# Side-chain changes in a nanobody directed at a bacterial response regulator

The target is a two-component system response regulator from an unclassified Bradyrhizobium.

Target sequence: MPLVFVVDDDTDVIVSLRFLLETEGFSVRTFRSADSLLNAITMDGADCLMIDHRMPGMRGVDLAGLLRERDIDTPIILIAGHPDTSIPAKAAAAGIRHVLVKPACRGRLSGHIWDAISSDSRAFAR

Starting nanobody, numbered sequentially rather than by an antibody scheme: EVQLVESGGGLVQPGGSLRLSCTTSTSSSNIQWMGWYRQAPGKQRELVASITSDGRTDYADSMKGRFTISRDNARNTVFLEMNNLTTEDTAVYYCNAFVLVRAGFYRLYWGQGTQVTVSS

In silico complex, binder last:
Amino acid sequence: MPLVFVVDDDTDVIVSLRFLLETEGFSVRTFRSADSLLNAITMDGADCLMIDHRMPGMRGVDLAGLLRERDIDTPIILIAGHPDTSIPAKAAAAGIRHVLVKPACRGRLSGHIWDAISSDSRAFAR
Amino acid sequence: EVQLVESGGGLVQPGGSLRLSCTTSTSSSNIQWMGWYRQAPGKQRELVASITSDGRTDYADSMKGRFTISRDNARNTVFLEMNNLTTEDTAVYYCNAFVLVRAGFYRLYWGQGTQVTVSS
């Protein structure tokens, strides 16, 4: 059962995402801050990360960059309210290949998560 | 699966010009943002120019005034016109696209790259 880490400072979003993901057959851990995610992913790892872009203190693309600097190559789905013009360049630099725009989360997350997991190193490089 | 195919690279003399093309396998209406990147030997890949779906452009400071990004929506193609080239512009040039692949879901795709060599 794939383990998904979800980071978002909005408790209502976290509760909704956890419920949806668990209903879709994923194991879920949730985090309200970049620091708590960084500690957990370093210690335990995950199959996929869902990272909210707009968080107090640190933007999601910047968190992704820190993860890559630490050699954490876990697939990332960035969650954004709007695609802003800075996201594509920063996402490319941080090895983010998947961006989900709110509120289109409901009823379609499993396919997106499986796509992200499958496109990683265990998917079909070569 | 969306494919990006770069073309138009080649060998050019200093002061010369090239026009790179990036053709996508998806409609231009699905491309929210397109970037041209380059990677010279021994250097990190860097953003050169970008264009949004509504035509807003941005350029790296070092390319200011020499490079122009544009799009042809009817042919699903984005161009990079490069003028007054110098040996420092020698690199592999990659297109990268931010593509709407399902409602609310975007994916970043990379092309395979096209070589630009500026030498006498």

Nothing here was measured, and every structure and effect on binding is a model's prediction.

Candidate 1. Each change is made on the template, the best design so far, which is initially the starting nanobody. G104I replaces a CDR3 glycine whose backbone hydrogen-bonds to that of target V101. In the G104I variant, the binder's predicted hold on the target is much weaker. The model cannot place the binder reliably. A plausible reason is that this spot needs glycine's small size or backbone freedom, and a branched side chain offers neither.

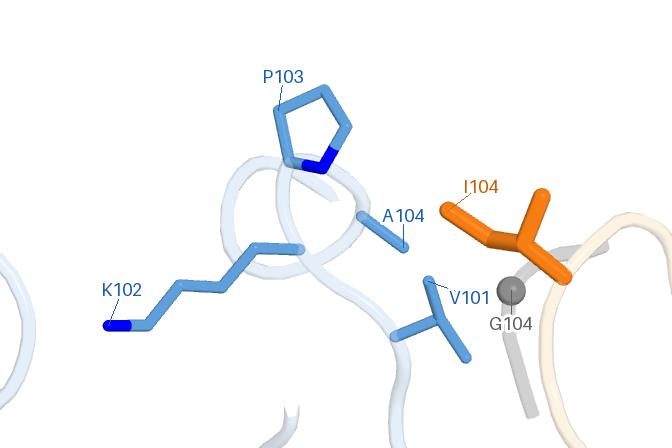
G104I near target V101, K102, P103 and A104, with the old side chain in gray, the new one in orange and target residues in blue. Throughout, dashed lines are the polar contacts of just the one model drawn; the discussion ignores those that don't recur across predictions.

Candidate 2. R107H changes a CDR3 arginine that rests against H98, on a strand of the target. Per the model, R107H probably lowers affinity for the target. The histidine still lies against H98 and adds a hydrogen bond to it, so the contacts do not explain the decline.

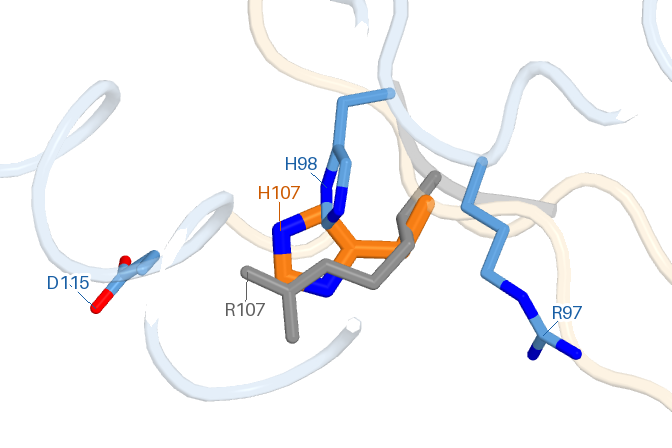
R107H beside target R97, H98 and D115.

Candidate 3. R107D replaces the same arginine, and its contact with target H98, with a short acidic side chain. Here is the prediction for R107D: binding is up. The aspartate trades packing for a hydrogen bond to H98. Since histidine also forms such a bond, the advantage may lie in placing a negative charge near target H98 and R97. This candidate becomes the template.

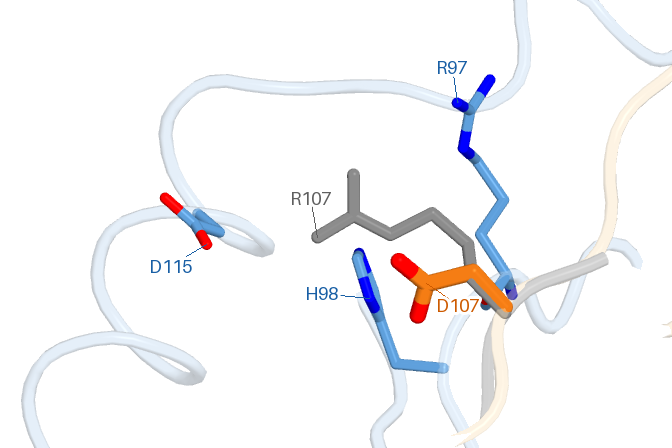
R107D beside target R97, H98 and D115.

Candidate 4. F98L/L108N alters two hydrophobic CDR3 residues. F98 touches target P88 and V99, while L108 covers the helix residues A91 and A92 and pairs its backbone with target R97. After F98L/L108N, the modelled affinity for the target is much lower. L98 reaches P88 but not V99. N108 keeps the backbone pairing, lies against A92 and R97 and hydrogen-bonds to the backbone of target I96, but loses A91. Reduced nonpolar coverage is a likely cause, though either change could be responsible.

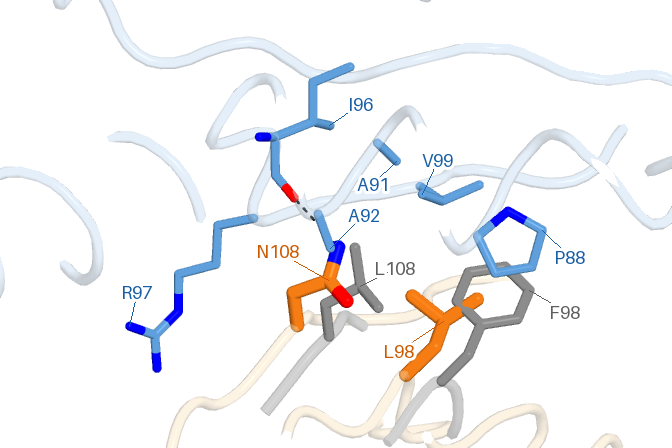
F98L/L108N among target P88, A91, A92, I96, R97 and V99.

Candidate 5. A103P/D107L changes a CDR3 alanine that only grazes target A104, together with the aspartate bonded to target H98. A103P/D107L is predicted to impair binding severely. No dependable bound structure emerges. Proline may constrain the loop, and leucine cannot make the aspartate's hydrogen bond, but this pair cannot distinguish the two effects.

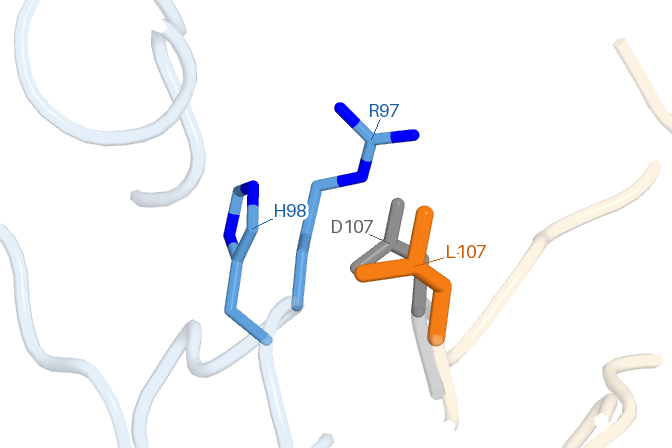
D107L beside target R97 and H98.

Candidate 6. D54G removes a CDR2 side chain that has no persistent contact with the target. In the D54G variant, the binder's computed hold on the target is essentially unchanged. The glycine makes no lasting contact either, as expected for a position outside the interface. The template keeps D54.

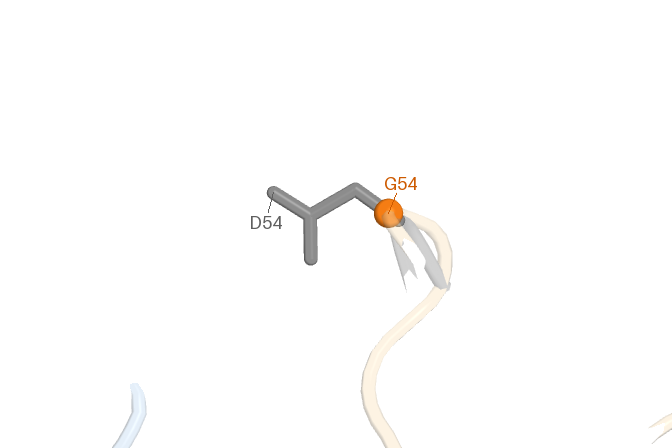
D54G, with no target residue near enough to draw.

Candidate 7. R56S/F98I changes a CDR2 arginine that brushes target T85 and the phenylalanine that lies on target P88 and V99. Per the model, R56S/F98I probably lowers affinity for the target sharply. The complex no longer has a reliable geometry. F98 is the likelier source, since it makes the firmer contacts and both candidates lacking its ring fare badly, but neither changes it alone.

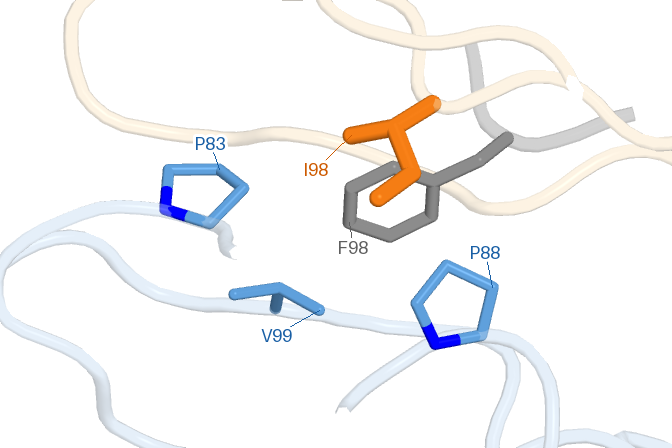
F98I near target P83, P88 and V99.

Candidate 8. N96R/F105Y alters CDR3 at N96, which just reaches target A92, and at F105, which sits against target L100 and H112. Here is the prediction for N96R/F105Y: binding is far down. The model finds no convincing placement for the binder. A long, charged arginine may crowd the helix, or the tyrosine hydroxyl may fit poorly beside L100.

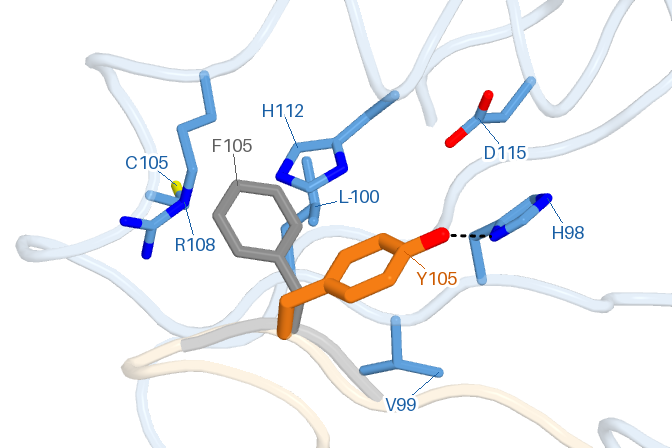
F105Y among target H98, V99, L100, R108 and H112.

Candidate 9. Y106W/L108I changes two CDR3 residues that pair with the target backbone, at V99 and R97 respectively. The Y106 ring also touches target P83 and V101, and the L108 side chain covers target A91 and A92. After Y106W/L108I, the predicted affinity for the target is lower. W106 retains the tyrosine's contacts, and binder W33 gains one with target T85. I108 keeps its backbone bond but leaves both alanines for V99. Branching close to the backbone may keep it from reaching the helix, although a cost from tryptophan cannot be excluded.

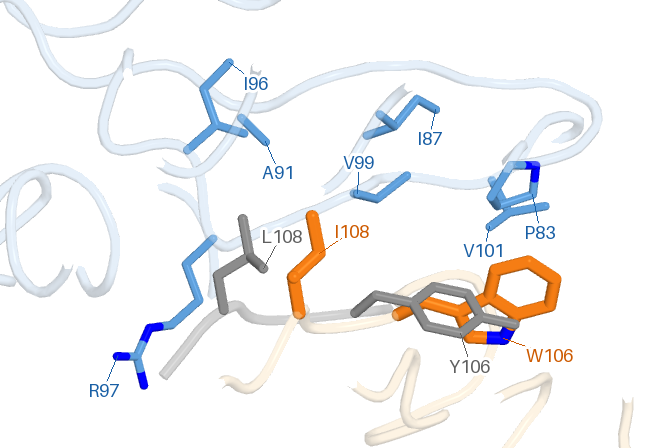
Y106W/L108I near target P83, A91, R97, V99 and V101.

Candidate 10. N30L/Q32E changes two CDR1 residues, neither in steady contact with the target. N30L/Q32E probably improves binding, according to the model. The new residues also make no steady contact, so the interface offers no direct explanation. An effect on loop shape or overall charge is possible, and neither change can be credited separately. Both enter the template, alongside D107.

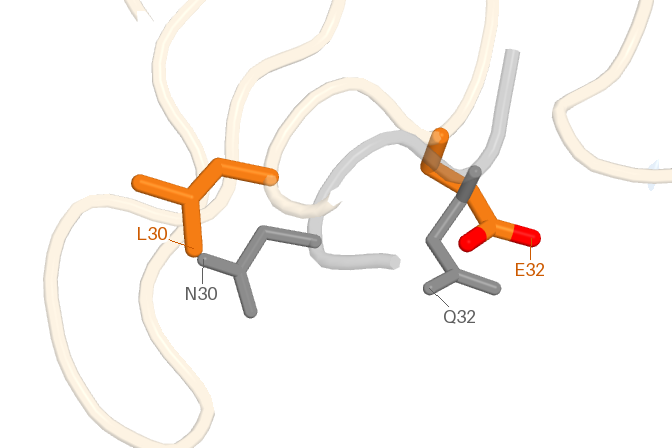
N30L/Q32E, with no target residue within drawing range.

Candidate 11. Y106F/Y109F removes the hydroxyls of two CDR3 tyrosines. Y106 lies on target V101 and pairs its backbone with target V99, whereas Y109 has no consistent contact. In the Y106F/Y109F variant, the binder's modelled hold on the target is weaker. F106 preserves both interactions and F109 remains uninvolved, leaving the loss unexplained by contacts. The template keeps both tyrosines.

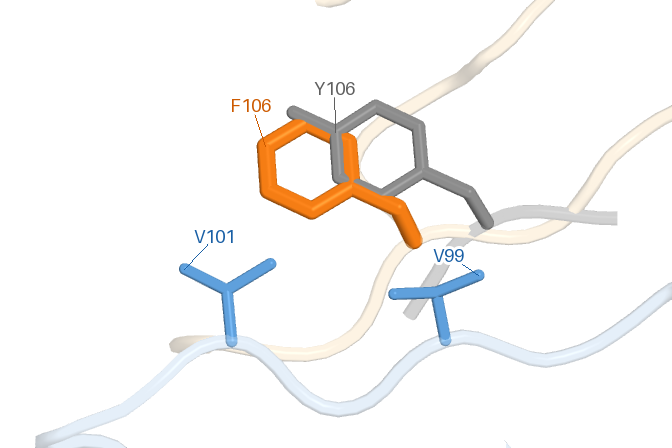
Y106F beside target V99 and V101.

Candidate 12. R56F/A103E changes two peripheral residues, which lightly touch target T85 and A104 respectively. Per the model, R56F/A103E probably does not alter affinity for the target appreciably. F56 makes no lasting contact, and E103 grazes A104 much as alanine does. Both positions seem exposed enough to accept these side chains without benefit, and the template stays as it is.

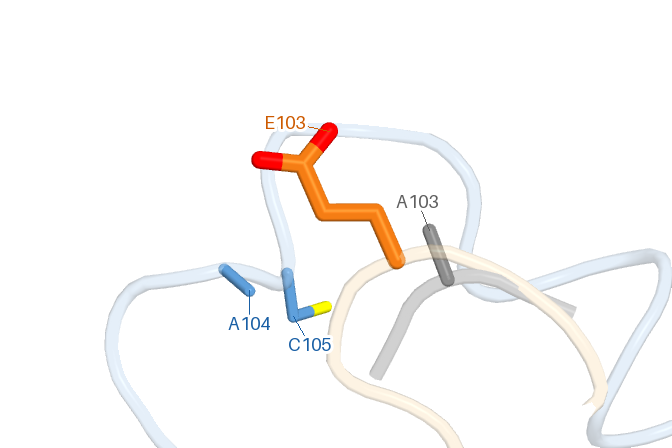
A103E near target A104 and C105.

Candidate 13. D107L, now made alone, replaces the aspartate that hydrogen-bonds to target H98. Here is the prediction for D107L: binding is steeply down. Again there is no trustworthy bound structure. This change could therefore account for the result of candidate 5 without the proline. The site apparently needs a polar residue, since arginine, histidine and aspartate all allow a modelled contact with H98.

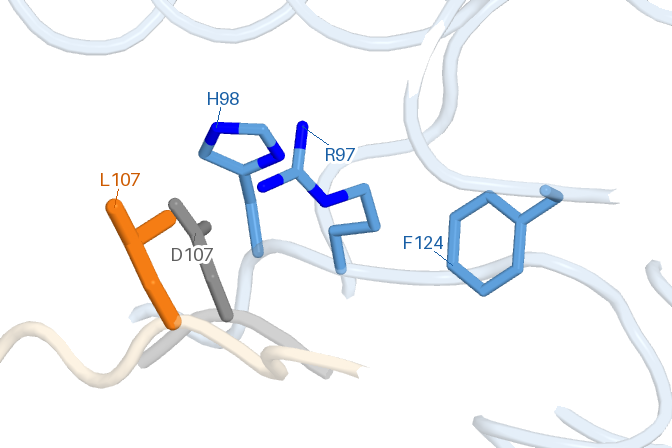
D107L near target R97, H98 and F124.

Candidate 14. A103R/L108Q changes the alanine at the edge of target A104 and the leucine that covers target A91 and A92. After A103R/L108Q, the computed affinity for the target is much lower. R103 has no steady partner. Q108 touches target A92 and R97 and hydrogen-bonds with I96 and R97, but gives up A91. CDR1 also shifts: binder E32 and W33 meet target P83, and W33 bonds to the backbone of target D84 while leaving A89. As with N108, added polar bonds may be poor compensation for nonpolar packing, though the arginine could contribute.

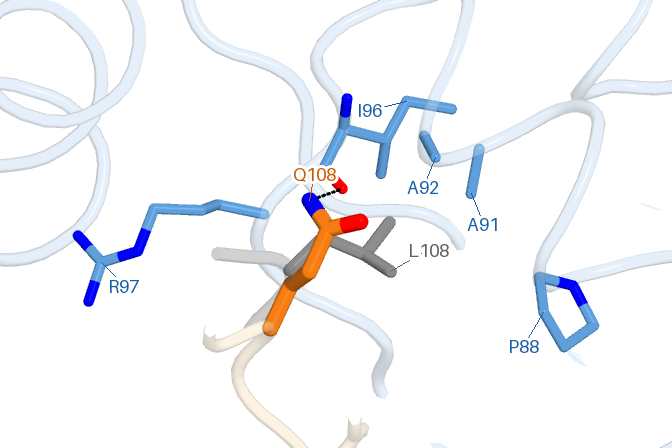
L108Q among target P88, A91, A92, I96 and R97.

Candidate 15. L108F puts an aromatic ring in place of the leucine on target A91 and A92. L108F is expected to make little difference to binding. The phenylalanine keeps both alanines and the backbone bond to target R97, and adds packing against P88 and R97. Across the variants at 108, covering both alanines seems to matter more than gaining further contacts. The template retains leucine.

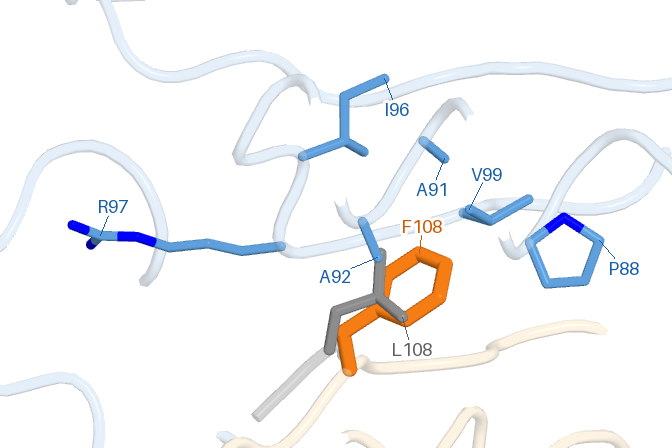
L108F among target P88, A91, A92, R97 and V99.

Candidate 16. W33A removes the CDR1 indole that lies on target P88 and A89. In the W33A variant, the binder's predicted hold on the target is far weaker. The alanine makes no stable contact, and binder L108 loses target A91 and A92. New contacts do not compensate: binder E1 forms a salt bridge with target R97, E32 meets P83, and Y37 meets P88. The tryptophan probably both covers the helix and sets the angle at which the nanobody sits.

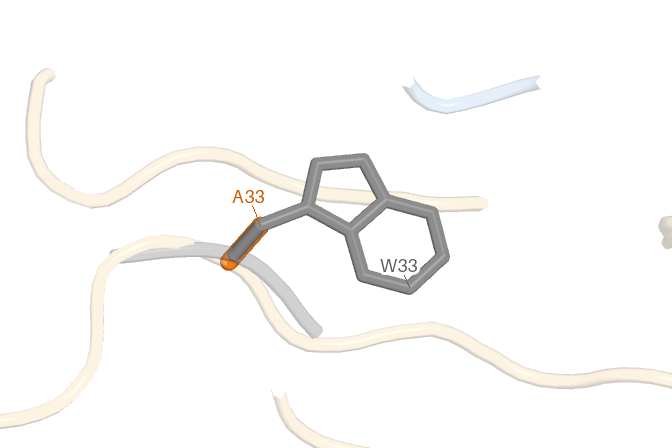
W33A, with the old binder laid onto the new pose and no target residue close enough to draw.

Candidate 17. F105L substitutes a smaller, aliphatic side chain for the CDR3 ring against target L100 and H112. Per the model, F105L probably boosts affinity for the target. Leucine keeps both contacts, while binder N96 now packs against target A92, and binder F98 and Y106 reach target P83. The smaller side chain may let the whole loop settle closer, which would also be consistent with the poor result of the candidate carrying the larger Y105. This change joins the template.

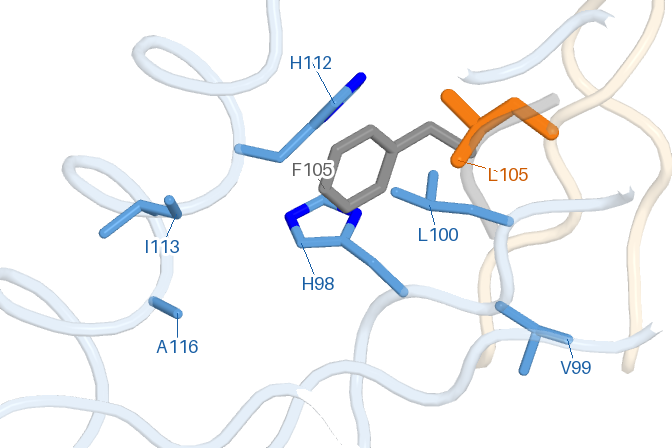
F105L among target H98, V99, L100, H112, I113 and A116.

The best design overall is candidate 17, which carries N30L/Q32E/F105L/R107D. It is predicted to bind much better than the starting nanobody, and its interface is modelled with confidence.

Final sequence: EVQLVESGGGLVQPGGSLRLSCTTSTSSSLIEWMGWYRQAPGKQRELVASITSDGRTDYADSMKGRFTISRDNARNTVFLEMNNLTTEDTAVYYCNAFVLVRAGLYDLYWGQGTQVTVSS

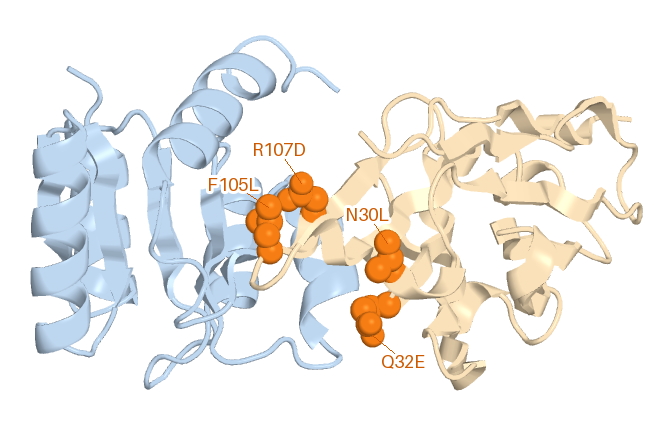
The final complex, with the target in pale blue, the binder in pale orange and side chains that differ from the start as orange spheres.

For this target, the predictions favor a CDR3 that runs along the R97 to V101 segment, making backbone hydrogen bonds from binder G104, Y106 and L108 to target V101, V99 and R97. Side chains then match the surfaces on either side. Position 105 does best with leucine against target L100 and H112, and position 107 with aspartate beside target H98. Binder R102 adds a hydrogen bond to H112, though it is never varied.

The target's helical patch from P88 to A92 favors nonpolar cover: tryptophan at binder 33 over P88 and A89, and leucine or phenylalanine at 108 over A91 and A92, supported by N96 and the framework residues Y37 and W110. Phenylalanine at 98 and tyrosine at 106 are worth keeping, although the evidence comes only from paired changes. The L30/E32 pair is favored for reasons the contacts do not reveal, while positions 54, 56 and 103 show some tolerance.

The predictions argue against bulk at 104, leucine or histidine at 107 and truncation of W33. Less directly, they discourage polar residues or isoleucine at 108, and the N96R/F105Y combination. Extra hydrogen bonds do not rescue any candidate here that gives up nonpolar packing on the helix.